# Fitting a minibinder to a pyrophosphokinase surface of alanine, leucine and arginine

How do you grip a surface that is both greasy and positively charged? Alanines and leucines ask for a close nonpolar fit, while the arginines among them offer long aliphatic stems tipped with charge. That is our problem on 2-amino-4-hydroxy-6-hydroxymethyldihydropteridine pyrophosphokinase from Alphaproteobacteria, a folate biosynthesis enzyme. Every structure and binding outcome here is predicted by computation, not measured.

Here is the target: MIAIGANLRAPGLGPLTSRPALASLRLARAGLRPERLSRLYCARPWPAGLGPAYVNAVALVRSRLAPPVILGRLLEIERAFGRRRRRRNDPRTLDLDLLAAGTTVTGETCDPVLPHPTLHDRAFVLRPLLDVCPRWRHPVQASPLSVLLARVSRPGDTWAWKRSTRRRKGAFRLKTR

And here is our starting minibinder, 63 residues long: MSEKEKKTREIISKIIDELEKGKGNNPEIIAELLEELKNVLGEDNPDFFRWVEKKVKIVMDLQ

Modelled complex:
Amino acid sequence: MIAIGANLRAPGLGPLTSRPALASLRLARAGLRPERLSRLYCARPWPAGLGPAYVNAVALVRSRLAPPVILGRLLEIERAFGRRRRRRNDPRTLDLDLLAAGTTVTGETCDPVLPHPTLHDRAFVLRPLLDVCPRWRHPVQASPLSVLLARVSRPGDTWAWKRSTRRRKGAFRLKTR
Amino acid sequence: MSEKEKKTREIISKIIDELEKGKGNNPEIIAELLEELKNVLGEDNPDFFRWVEKKVKIVMDLQ
């Protein structure tokens, strides 16, 4: 099983609900069809008072391709996505990272380095990875995902993205968040 | 890469291009492309075709 991290820049969050499906189709076209896809996770707004600048997800892919081949295909997808977004006021980008290939460990000088060198330090990677591969144990850190997440998580660092909720109900009965 | 795989990738690319037009996409073109994909995949990949169809419907429903 191959874990692929996706980071989507999306000021304003407009079509974010359709972007995971589009990204999934692009991965499938590259022979990397996701078997599972996590929820979208938001980071704290930056600067304060703005919507999230980024959302993160993880896809699990079954593939027999070697990690360097997978990495090359991810780079091709990123390039194609960037070129299609050449409009000056459209800051939407897609970044794809190869996170893990089962329990495979590569040397520090390999390309790619597996597991991804910073995966264990990032709640915005660990939370979506927990969604799709809750039993995965980091082969170098020798730790389950829940332990890794506990080491790095802080209140309000990331949260699962939800579709817009209604801001009002008639007499404000049940609310939303 | 087999000829079947090449044709599958080409059809999926066309589907993606049409979907990215957003509300300006043409559902009849998408339906034709899905039918073409179904014919290329044949009975070998019924689960993959359904997976693609589901993703396409998700995108169209949210646009």

The binder's first helix lies along the target's Leu25, Arg26 and Arg29, while its third runs from the target's Pro34 across to Thr17. We compare each mutant with the template, meaning the best design so far, and replacements always refer to the binder.

## W51E, V52Y and L62I

Compared with the template, the mutant carrying W51E, V52Y and L62I shows a large loss of predicted affinity. No reliable complex emerges. In the template, Trp51 covers the target's Ser24, Ala28, Arg33 and Pro34, Val52 grazes its Leu25, and Leu62 meets its Thr17 and Ser18. Trading a broad ring for a carboxylate plausibly costs nonpolar contact, though all three replacements are suspects.

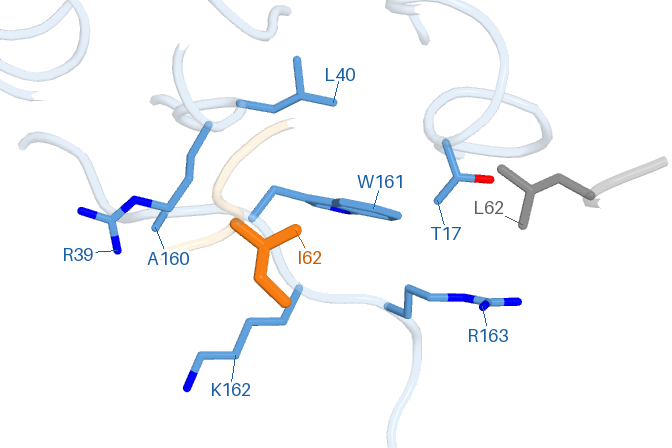
L62I near the target's Thr17 and Arg163, overlaid on the earlier pose, with the old side chain gray, the new one orange and target residues blue. Here and below, any dashes link polar atoms that lie close in one sampled model; some don't hold up in repeat predictions, and the text doesn't count them.

## R9E, D17E and K55R

For R9E, D17E and K55R, the computation gives weaker binding. Arg9 had hydrogen-bonded to the backbone of the target's Arg29, Asp17 had paired with its Arg84, and Lys55 had lain across its Ala21, Ser24 and Leu25. You might expect R9E to relieve repulsion from the target's Arg73, but it also removes a hydrogen-bond donor. The pose is too uncertain to tell us more.

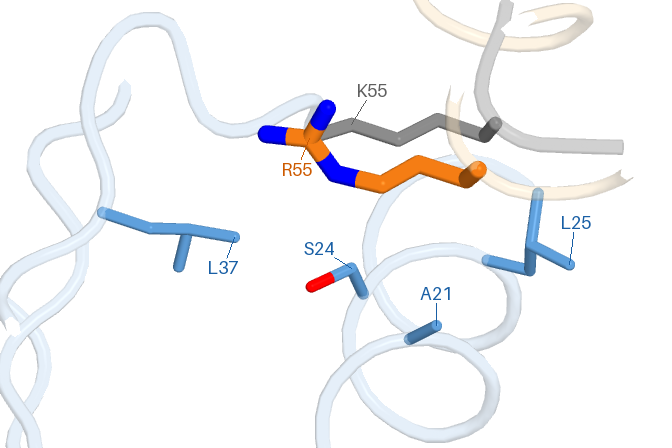
K55R beside the target's Ala21, Ser24 and Leu25.

## S13T, D17K and F48Y

Incorporating S13T, D17K and F48Y is expected to reduce affinity sharply. We get no dependable pose, so consider the template. Ser13 hydrogen-bonds to the target's Arg29, and Phe48 rests against its Ala28 and Arg33. The mutant adds a methyl to the former and a hydroxyl to the latter, and turns Asp17's attraction to the target's Arg84 into possible repulsion.

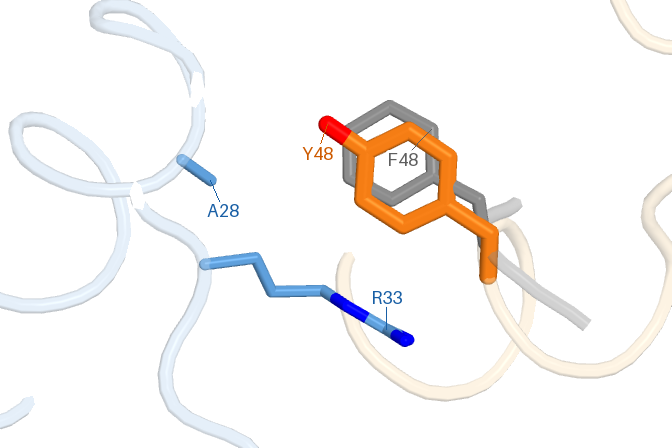
F48Y with the target's Ala28 and Arg33.

## W51D and V59Y

Benchmarked against the template, the W51D and V59Y mutant ranks far lower for predicted binding. Its placement is unresolved. Again an acid displaces Trp51, while a bulky tyrosine takes over from Val59, which touched the target's Ala21 and Leu22. Lost surface at one position and crowding at the other are both plausible.

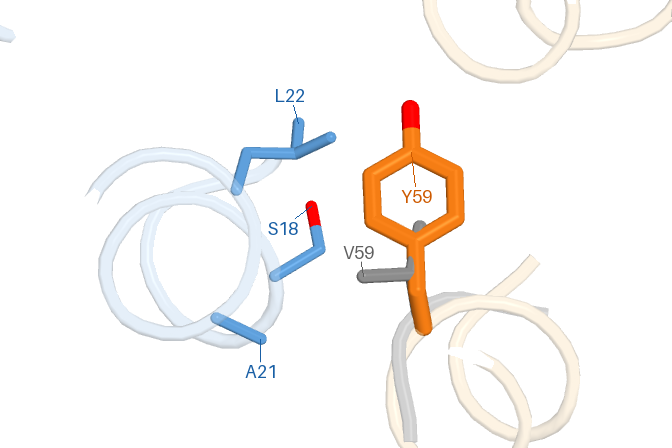
V59Y overlaid on the earlier pose, by the target's Ser18, Ala21 and Leu22.

## F48Y and V59L

With F48Y and V59L, predicted binding weakens greatly. These look like gentle replacements, yet the model cannot settle on a complex. Tyrosine's hydroxyl may be hard to accommodate by the target's Ala28 and Arg33, or leucine may overreach at its Ala21 and Leu22. This mutant cannot separate the two.

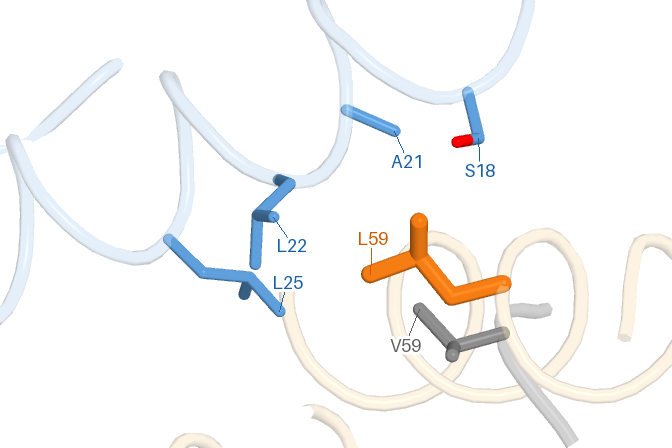
V59L among the target's Ser18, Ala21, Leu22 and Leu25.

## R9K, D17E and K55S

The model suggests that R9K, D17E and K55S leave affinity about where it was. Lys9 leans on the target's Arg29 in place of the old backbone hydrogen bond, and Glu17 keeps no lasting contact. Ser55 gives up the target's Ala21 but hydrogen-bonds to its Ser24 and still touches its Leu25. So Asp17's salt bridge looks dispensable, and the earlier loss with D17E more likely involves R9E or K55R.

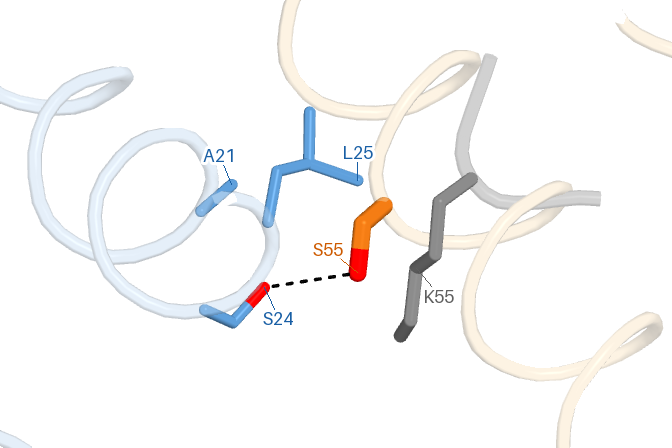
K55S next to the target's Ala21, Ser24 and Leu25.

## L19F, E20K and F48Y

Relative to the template, L19F, E20K and F48Y bring a steep fall in predicted affinity. No convincing pose survives. Leu19 had touched the target's Leu22, and Glu20 had formed salt bridges with its Arg26 and Arg84, where lysine would face like charges. That is a tempting explanation, but the larger ring at 19 and the recurring F48Y may also contribute.

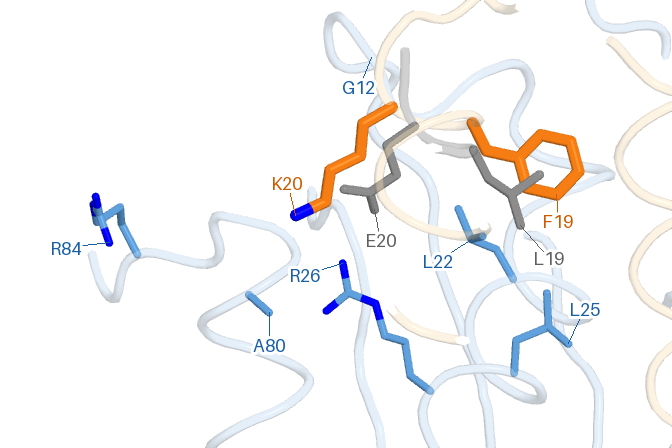
E20K and L19F near the target's Leu22, Arg26 and Arg84.

## I12V and E20Q

The calculation for I12V and E20Q points to much weaker binding. The binder's position becomes uncertain. Valine shortens the side chain that met the target's Arg29, and glutamine keeps Glu20's shape while erasing its charge. I infer that the charge matters beside the target's Arg26 and Arg84, although I12V prevents a clean test.

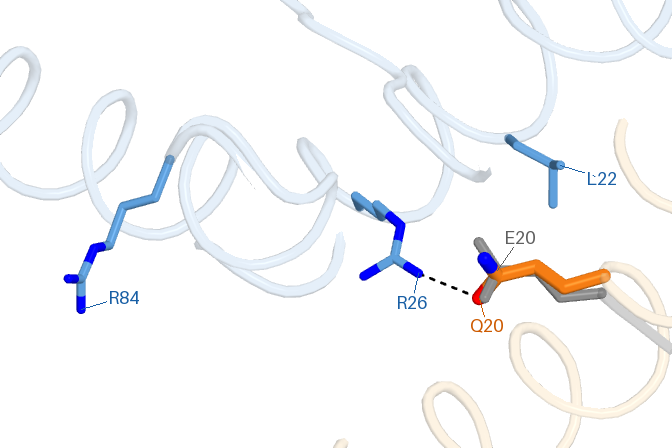
E20Q with the target's Leu22, Arg26 and Arg84.

## E20G and L62I

Introducing E20G and L62I is predicted to reduce affinity. Again the docking is unreliable. Glycine removes Glu20's carboxylate and can loosen a helix, while isoleucine moves the branch point of a side chain that met the target's Thr17 and Ser18. Every replacement of Glu20 has accompanied a loss, though never alone.

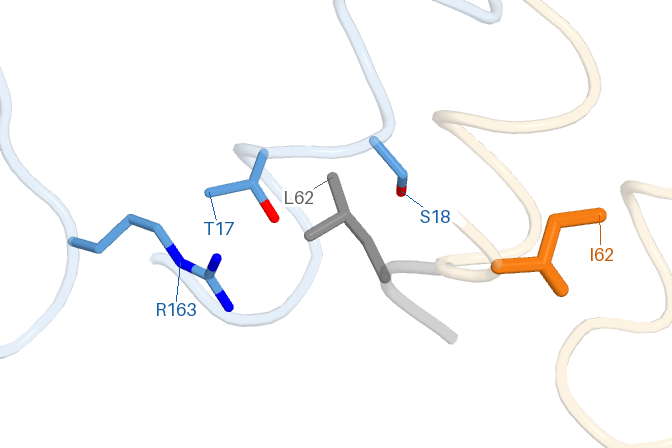
L62I superimposed on the earlier pose, near the target's Thr17, Ser18 and Arg163.

## S13D, V59L and L62E

Set against the template, the S13D, V59L and L62E mutant ranks about equally for predicted binding. Asp13 turns a hydrogen bond with the target's Arg29 into a salt bridge. Leu59 retains the target's Ala21 and Leu22 and adds its Ser18, whose backbone hydrogen-bonds to Glu62. Meanwhile, the binder's Leu19 loses the target's Leu22, so gains and losses may cancel. Because V59L is tolerated here, suspicion for its earlier loss shifts toward F48Y.

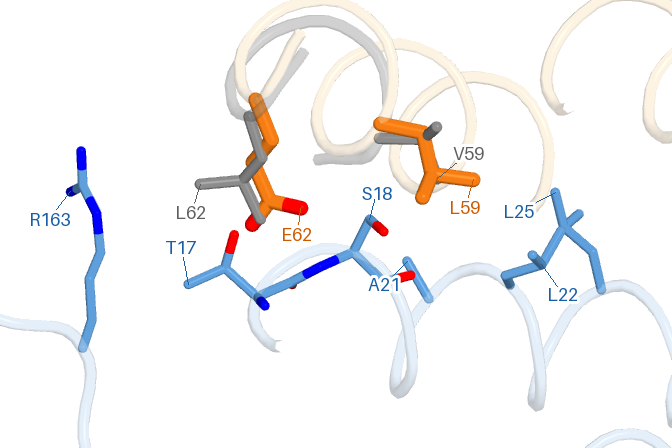
V59L and L62E along the target's Thr17, Ser18, Ala21 and Leu22.

## K55Q and I58T

With K55Q and I58T, predicted binding improves. Gln55 keeps Lys55's contact with the target's Leu25, Thr58 meets its Ala21 as isoleucine did, and the binder's Glu5 gains a salt bridge to its Arg33. Shedding a positive charge may suit this arginine-rich surface, but the K55S mutant did that without a net gain, and I58T may share the credit. We carry both replacements into a new template.

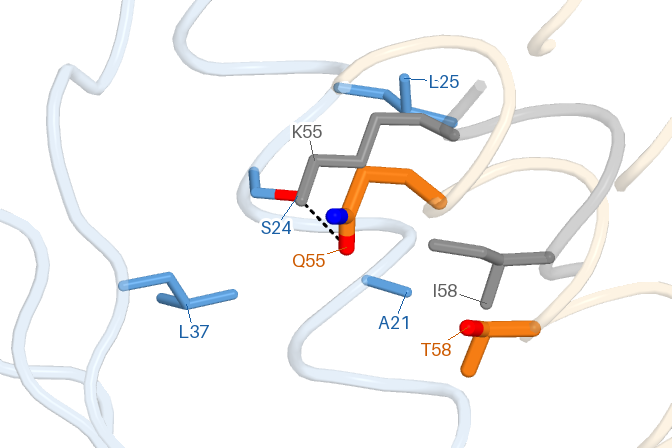
K55Q and I58T facing the target's Ala21, Ser24 and Leu25.

## F48D, W51P and T58I

The model suggests that F48D, W51P and T58I leave affinity far lower than before. It finds no trustworthy arrangement. We lose Phe48's ring from the target's Ala28 and Arg33, and Trp51's from its Ser24, Leu25 and Pro34. Proline may also disrupt the third helix. These are likelier causes than restoring isoleucine at 58, which the starting design accommodated.

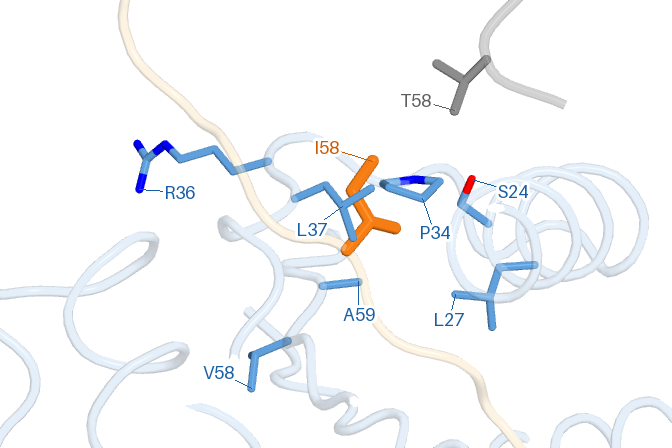
T58I laid onto the earlier pose, with the target's Ser24, Pro34, Arg36 and Leu37.

## E5R, R9W and I16R

Next to the template, the mutant with E5R, R9W and I16R shows a severe drop in computed affinity. Its pose is undetermined. E5R reverses the charge that paired with the target's Arg33, and R9W brings a bulky ring toward its Arg29. I16R puts a cation where isoleucine nestled against the target's Leu25, Arg26 and Arg29. Repulsion and poor fit could both be at work.

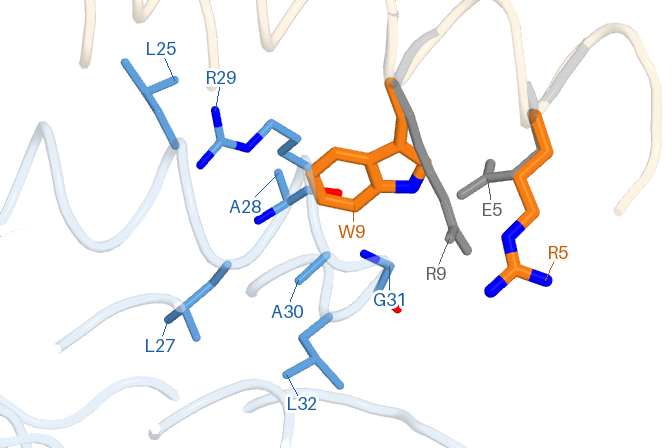
R9W and E5R overlaid on the earlier pose, near the target's Ala28, Arg29 and Gly31.

## A31K, W51F and V59I

For A31K, W51F and V59I, we compute much tighter binding. Phe51 keeps the target's Ser24 and Pro34, leaves its Leu25, and reaches the strand bearing Glu35, Arg36 and Leu37. The binder's Val52 now rests on the target's Leu25. Ile59 spans the target's Ala21 and Leu22, where valine in this template met only Leu22. Lys31 merely brushes the target's Arg173 and Leu174, which alanine did not reach.

A smaller ring and a slightly larger aliphatic group probably seat the third helix better, even though the binder's Leu19 and Thr58 lose their contacts. No replacement is tested alone, and all three enter the template.

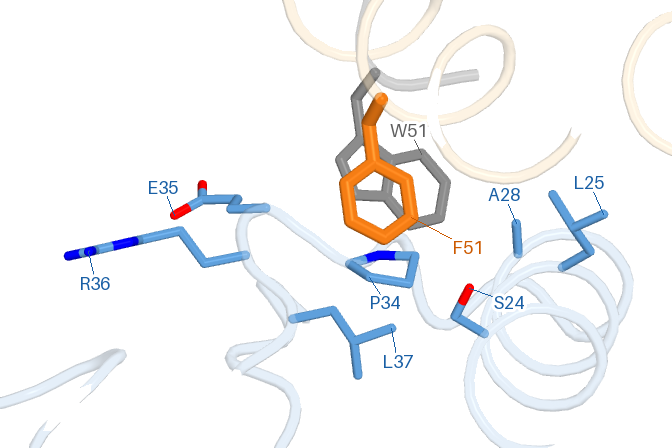
W51F amid the target's Ser24, Pro34, Glu35, Arg36 and Leu37.

## L34F, I59Q and L62I

Incorporating L34F, I59Q and L62I is expected to cut affinity substantially. Phe34 loses leucine's contact with the target's Leu174. Gln59 only skims the target's Ser18, Ala21 and Leu22, while Ile62 retains its Thr17 and Ser18 and adds Pro15. A polar amide seems a poor substitute for isoleucine on that nonpolar patch, although L62I has also accompanied a loss every time.

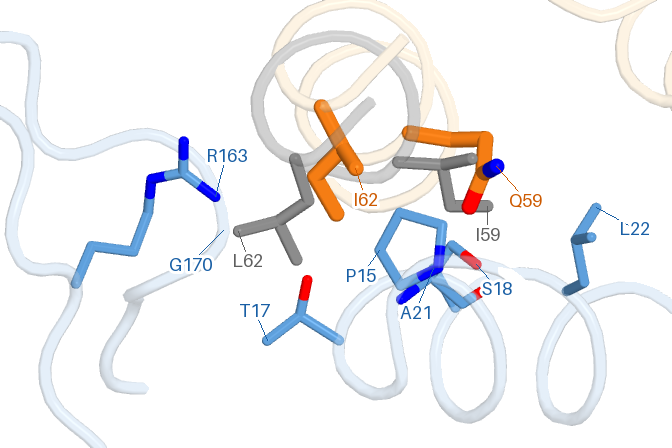
L62I and I59Q by the target's Pro15, Thr17, Ser18, Ala21 and Leu22.

## L34F and E53F

Measured against the template in the model, the L34F and E53F mutant ranks about level for predicted binding. Neither ring holds a steady contact, whereas Leu34 met the target's Leu174 and Glu53 grazed its Leu174 and Thr176. This edge appears forgiving, which points to I59Q or L62I as the trouble in the previous mutant.

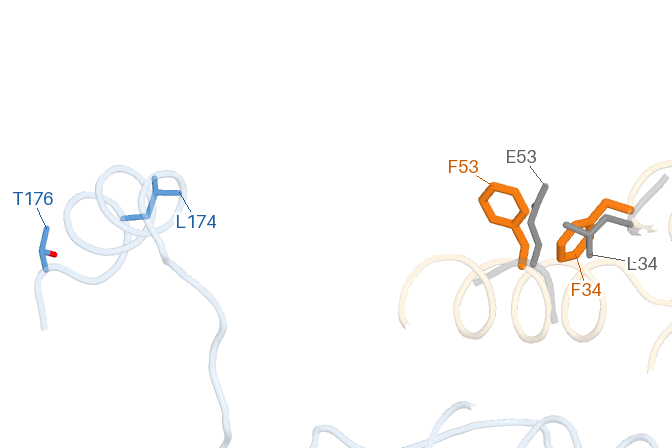
E53F and L34F with the target's Leu174 and Thr176.

## I12L and N39D

With I12L and N39D, predicted binding holds roughly steady. Leu12 meets the target's Ala28 and Arg29 just as isoleucine did, though the binder's Ser13 loses some contact with Arg29. Position 39 has no steady target partner before or after, so its new charge presumably has little to offer.

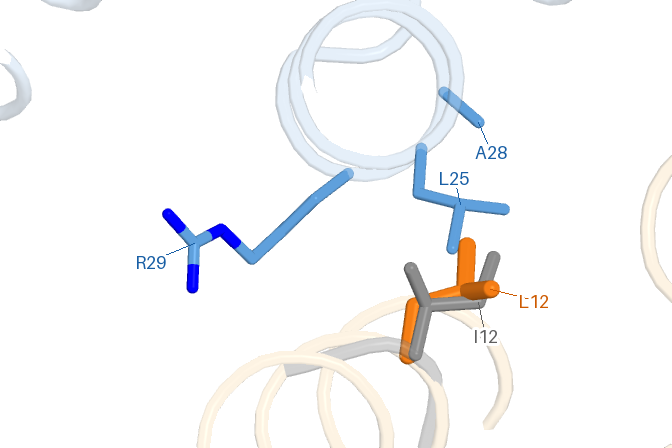
I12L against the target's Leu25, Ala28 and Arg29.

## P27V, K31R and V52K

The model suggests that P27V, K31R and V52K leave affinity much lower than before. No credible complex forms. Pro27 had rested on the target's Phe172, Lys31 had lightly touched its Arg173 and Leu174, and Val52 had met its Leu25. Burying lysine against leucine could be costly, but so could losing proline's constraint on the second helix.

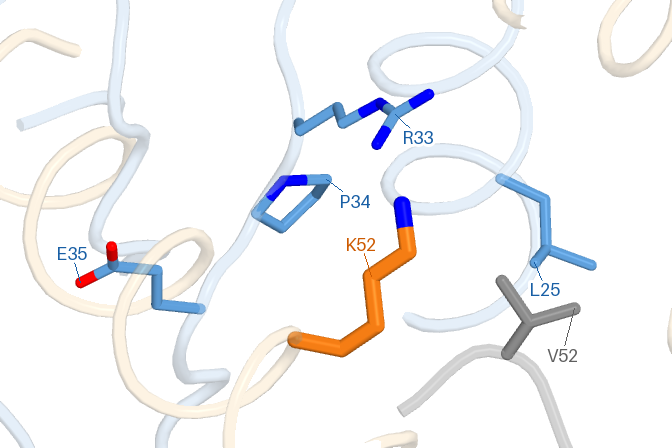
V52K superimposed on the earlier pose, near the target's Leu25, Arg33 and Pro34.

## The resulting design

Our best design carries A31K, W51F, K55Q, I58T and V59I. It has a confidently modelled interface and is predicted to bind far better than the start.

Its sequence is: MSEKEKKTREIISKIIDELEKGKGNNPEIIKELLEELKNVLGEDNPDFFRFVEKQVKTIMDLQ

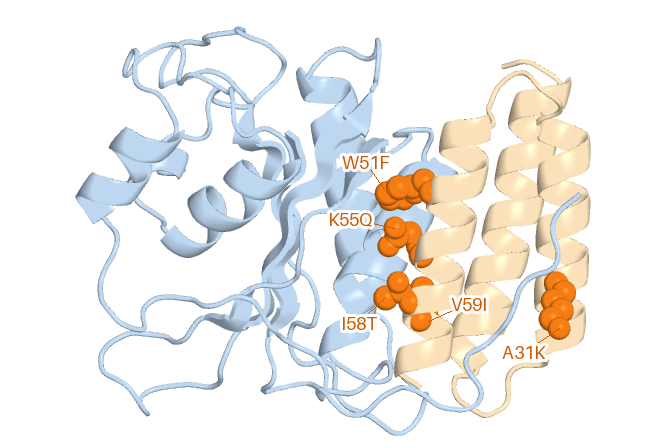
The whole final complex, with the target pale blue, the binder pale orange and side chains that differ from the start as orange spheres.

So what does this target want? Bearing in mind that replacements always came in groups, the predictions favor a nonpolar core on the binder's third helix. That means Phe48 against the target's Ala28 and Arg33, Phe51 against its Pro34 and the adjoining strand, Val52 on its Leu25, and Ile59 over its Ala21 and Leu22. Neutral, polar Gln55 and Thr58 suit the positions between, and Leu62 extends the contact to the target's Thr17 and Ser18.

On the first helix, they favor isoleucine or leucine at 12, Ile16 beside the target's Leu25, and a small hydrogen-bonding partner at 13 for its Arg29. Acids belong at 5 and 20, facing the target's Arg33 and Arg26.

They disfavor tyrosine or aspartate at 48, acids or proline at 51, tyrosine or glutamine at 59, losing Glu20, and new positive charges at 5, 16 or 52. The modelled recipe is to cover the nonpolar patch with side chains of the right size, and to put negative charge where an arginine can reach it.